# Substitutions in a minibinder designed against RimM

The target was ribosome maturation factor RimM from Myxococcia.

Target sequence: MKVPVTRDAEAVSWIELGVVAKPHGVSGELRIHVFNPESTLLQELGDVFLLGGDDEEPALVEILSTRPGPKCLLMRLAGVDSRDDAEALRGYLLCVPREALPPLEEGEFYHADLIGLEAFEGAEPIGKVIGVIDYPSVECLKIEVPGGFLEVPMLPEWLERVDTEEGKVHLRRLEEIPLQRRRG

Starting binder sequence: NNYSNITDYELMLIMQKIKRAFYEENPKKEPTLPIGKRMYRLMIRTKEEGLTLEEIEKEILKILQ

All structures and outcomes were computed rather than measured, with each change judged from its modelled interface.

## 1. I18R

I18R put a charge in place of a hydrophobic residue in binder helix 1. The contacts of I18 were unknown, as the starting design could not be placed reliably on the target. In the predictions, I18R appeared to compromise binding and was discarded. Its placement was also uncertain, leaving the loss unexplained.

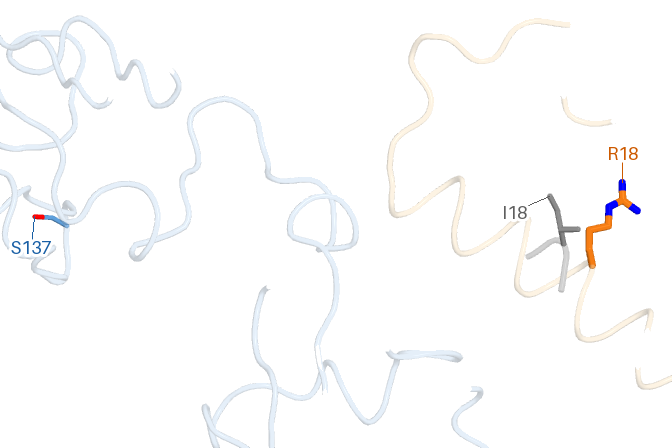
I18R near target S137, with the old side chain gray, the new one orange and the target residue blue. Only one of the repeated predictions is pictured each time, with dashes for its possible hydrogen bonds; the description keeps to bonds found in a majority of the models.

## 2. N1Y/M12Y/P31V

These substitutions altered the binder's N-terminus, helix 1 and the loop between the helices, all without established contacts. The variant was predicted to bind worse and was dropped. No dependable interface emerged to show which substitution was responsible.

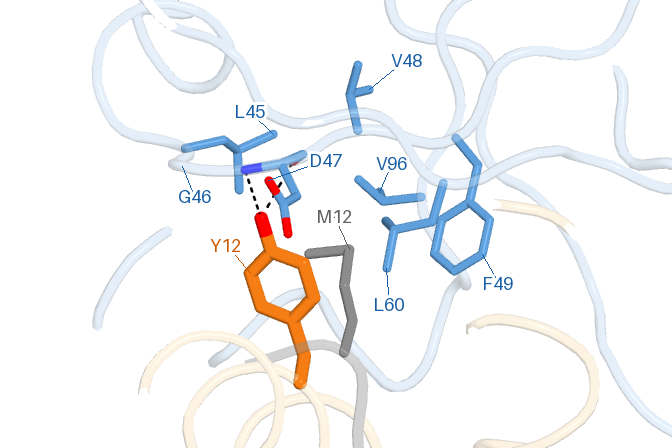
M12Y with target L45, D47, F49, L60 and V96.

## 3. L33M

L33M replaced a leucine of unknown contacts early in binder helix 2. Relative to the starting sequence, it strengthened the predicted association and became the working design. The binder now took a defined position, with M33 against target L50 and A59. In this background, flexible methionine may have settled more easily onto that hydrophobic patch.

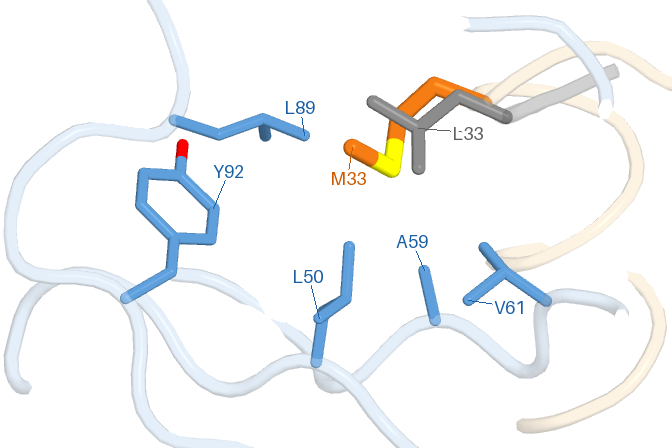
L33M with target L50, A59 and V61.

## 4. D8F/M12F/G36A

In binder helix 1, D8 lay against target P97, near the like charge of E99, and M12 touched target D47, F49, L60 and P97. In helix 2, G36 shared a backbone hydrogen bond with target L60. The substitutions seemed to hurt predicted binding severely and were rejected. The binder lost its defined position, perhaps because alanine crowded the backbone contact, although no substitution was tested alone.

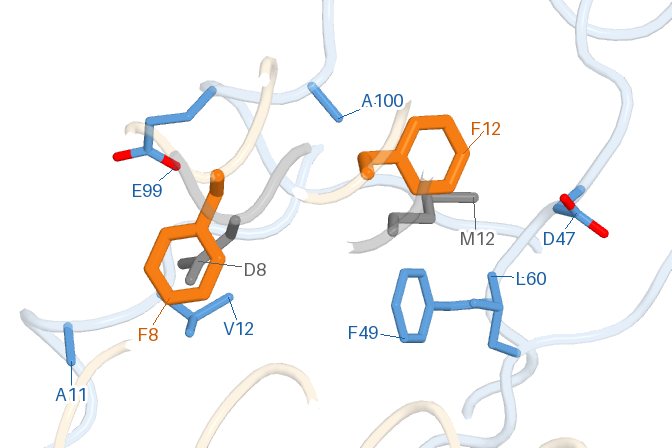
M12F and D8F with target V12, F49, L60 and E99.

## 5. K19S

K19S removed a helix 1 lysine that formed a salt bridge with target D47. Compared with the working design, the variant showed a large loss of predicted affinity and was set aside. It had no reliable placement. Serine is short and uncharged, so the loss suggested that the salt bridge helped anchor the helix.

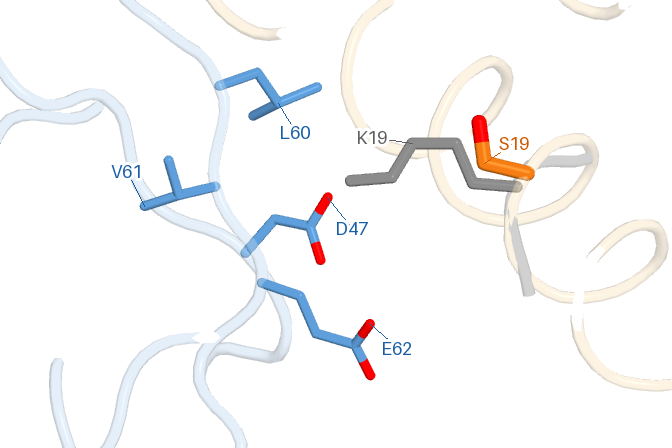
K19S laid onto the earlier design's pose, with target D47, L60, V61 and E62.

## 6. Y9R/M12F/M43F

Binder Y9 rested on target P97, E99 and A100, while binder M12 and M43, one from each helix, both touched target F49. With these substitutions, the complex was expected to form far less readily, and they were not kept. No clear binding mode remained. Losing the tyrosine ring against proline, or crowding two phenylalanines around target F49, could have contributed.

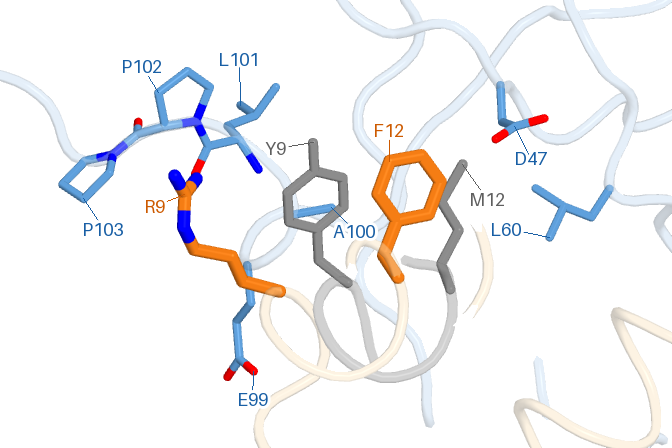
M12F and Y9R with target D47, L60, E99 and A100.

## 7. N5K/P31R/T32G

Of these three binder loop residues, only P31 had a consistent partner, target A78. In the model, the substitutions appeared to boost binding greatly, and all entered the working design. R31 kept the A78 contact and added a salt bridge to target E62. G32 grazed target L60, V61 and A78, while K5 made no lasting contact. The new charge pair and a smaller, more flexible neighbor plausibly acted together.

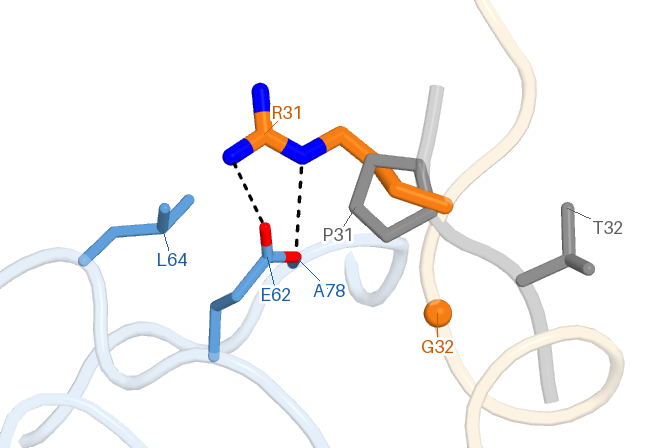
P31R and T32G, with the old binder laid onto the new pose beside target E62, L64 and A78.

## 8. G32E/K47H

Binder G32 skimmed the target around V61, and K47, late in helix 2, touched target E10. The variant was predicted to bind much worse and was dropped. Its contacts could not be assigned. Glutamate may have been too bulky for the loop or repelled by target E62, while histidine gave up most of a positive charge beside an acidic residue.

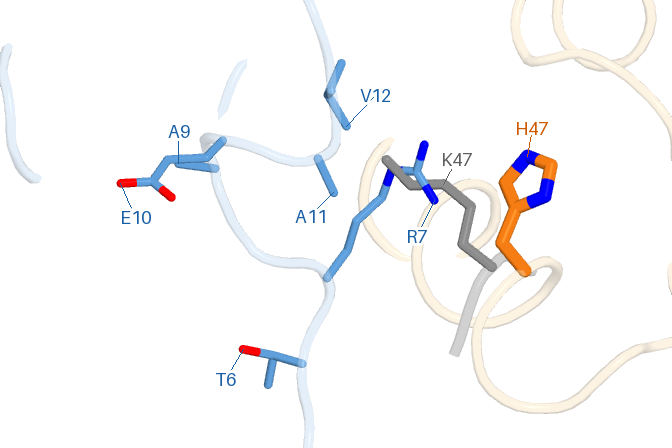
K47H with target R7, E10 and A11.

## 9. G32A

G32A added just a methyl group where the binder loop brushed target L60, V61 and A78. Relative to the working design, it sharply weakened the predicted association, so glycine stayed. The binder could no longer be placed with confidence. The loop probably needed either glycine's small size or the backbone angles that glycine adopts most easily.

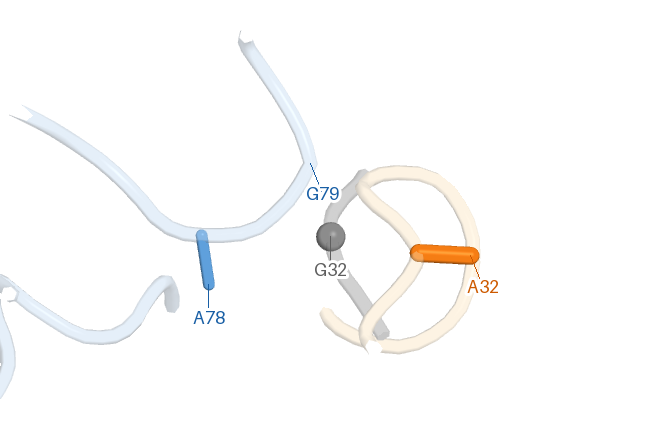
G32A with target A78 and G79.

## 10. M12F/L13K

In binder helix 1, M12 now touched target F49, L60, V96 and P97, whereas L13 had no regular partner. The pair seemed to help modelled binding and was carried forward. F12 kept those contacts and also reached target L45 and D47, while K13 stayed off the interface. The binder shifted: its Q16 and R20 formed hydrogen bonds to the target L45 backbone, and Q16 another to target D47. Contacts of Q16 with target G46 and of Y9 with target V96 were lost.

The aromatic ring probably filled the hydrophobic patch better, although a contribution from K13 could not be excluded. The earlier losses involving M12F likely reflected its companion substitutions or the older background.

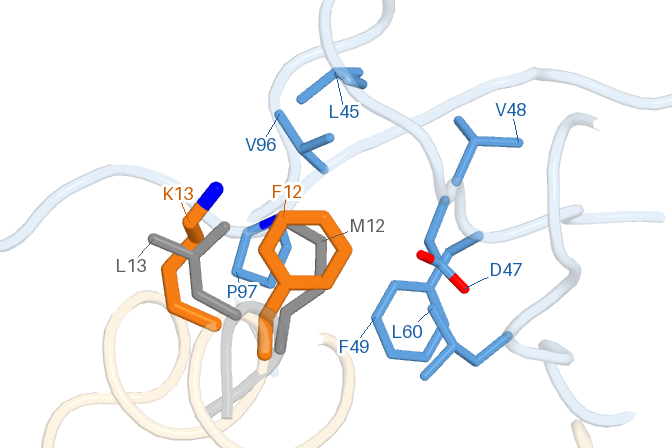
M12F and L13K with target L45, D47, F49, L60, V96 and P97.

## 11. G36R/K37R/Y40N

Along binder helix 2, G36 bonded to the target L60 backbone, K37 paired with target E56 and touched A59, and Y40 lay against target W14, F49, E57 and P58. After substitution, the complex was expected to form much less readily, and the variant was discarded. Its geometry was uncertain. Bulk at position 36 and loss of the aromatic ring were likelier causes than the conservative K37R.

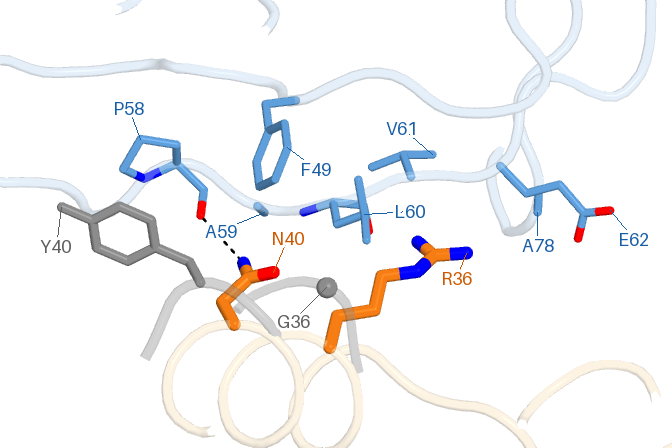
Y40N and G36R with target F49, P58, A59 and L60.

## 12. F12P/G36K

Binder F12 covered the patch around target F49 and L60, and G36 met the L60 backbone. According to the predictions, these substitutions compromised binding severely, and neither was retained. No trustworthy interface remained. Proline probably distorted helix 1 and left the patch uncovered, while lysine may have obstructed the approach of helix 2.

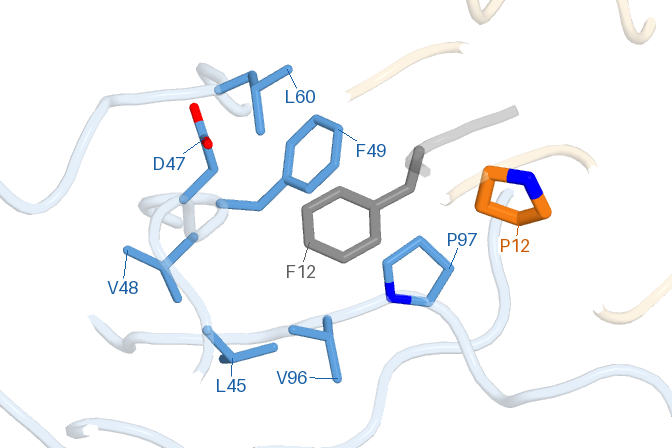
F12P laid onto the earlier design's pose, with target L45, F49, L60 and V96.

## 13. K47F

K47F replaced a helix 2 lysine that touched target E10 and A11. Compared with the working design, the variant showed a loss of predicted affinity and was rejected. F47 lay against target V5 and R7 instead. That packing apparently did not compensate for removing a polar, positive side chain near the acidic E10.

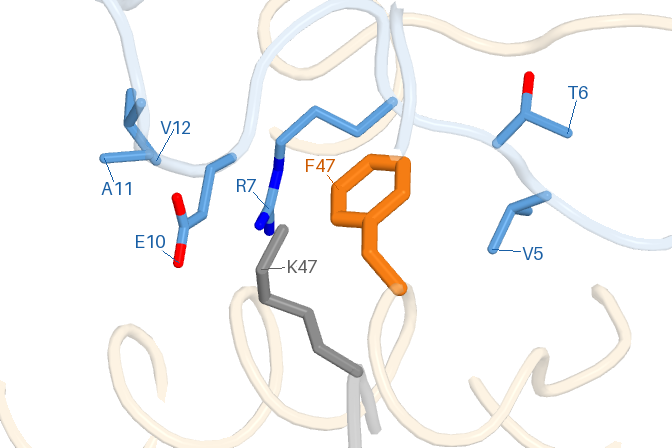
K47F with target V5, R7, E10 and A11.

## 14. K17R/K28D/M33L

Binder K17 in helix 1 and K28 in the following loop had no persistent target contacts, while M33 touched target A59. With these substitutions, the complex was expected to form more readily, and all were kept. The restored L33 met target V61, while R17 and D28 remained without partners. The binder shifted, bringing K5 against target T6 and losing the Q16 and R20 hydrogen bonds gained in variant 10. These contacts did not clearly explain the gain, but methionine was evidently not required at position 33 in this background.

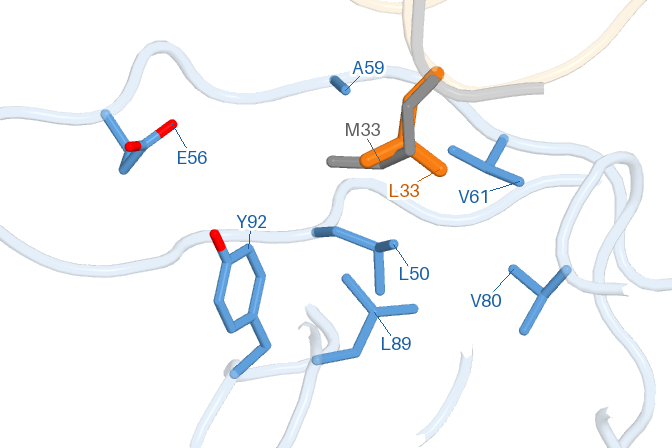
M33L with target L50, A59 and V61.

## 15. L33I/K37D/T46Y

In binder helix 2, L33 touched target V61, K37 formed a salt bridge with target E56, and T46 hydrogen-bonded to target R7. In the model, the substitutions appeared to compromise binding heavily and were not adopted. The binder's position became uncertain. Charge reversal beside target E56 was a plausible cause, though β-branched isoleucine or bulky tyrosine could also have interfered.

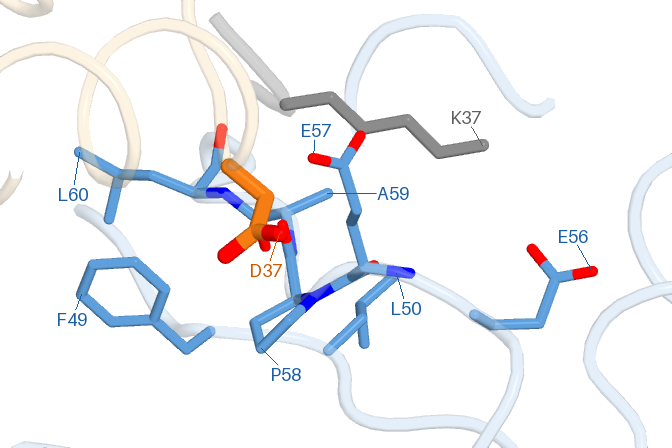
K37D laid onto the earlier design's pose, with target E56, E57 and A59.

## Final design and target preferences

Variant 14 was the best design overall and was predicted to bind far better than the start. It carried N5K/M12F/L13K/K17R/K28D/P31R/T32G, with position 33 back to leucine.

Final binder sequence: NNYSKITDYELFKIMQRIKRAFYEENPDKERGLPIGKRMYRLMIRTKEEGLTLEEIEKEILKILQ

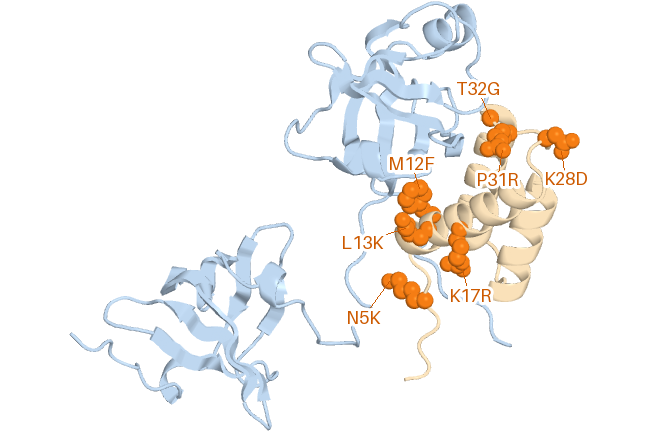
The final complex, with the target pale blue, the binder pale orange and side chains that differ from the start as orange spheres.

The predictions favored a hydrophobic center, with binder F12, M15, M39, Y40 and M43 covering the surface around target F49 and L60. Beside it, binder Y9 rested on target P97, and position 33 accepted leucine or methionine. Positive side chains suited the acidic rim, where binder K19, R31, K37 and R41 paired with target D47, E62, E56 and E57, respectively. The target's N-terminal loop was held by backbone hydrogen bonds from binder S4, I6 and L51, and by polar contacts from binder D8, T46 and K47.

Single substitutions supported lysine at binder positions 19 and 47 and glycine at 32. Evidence for phenylalanine at 12, arginine at 31 and glycine at 36 came only from combined changes. Overall, the predictions disfavored adding side chains where the binder backbone ran close to the target, removing or reversing positive charges beside target acids, and replacing interface aromatics with polar residues or proline.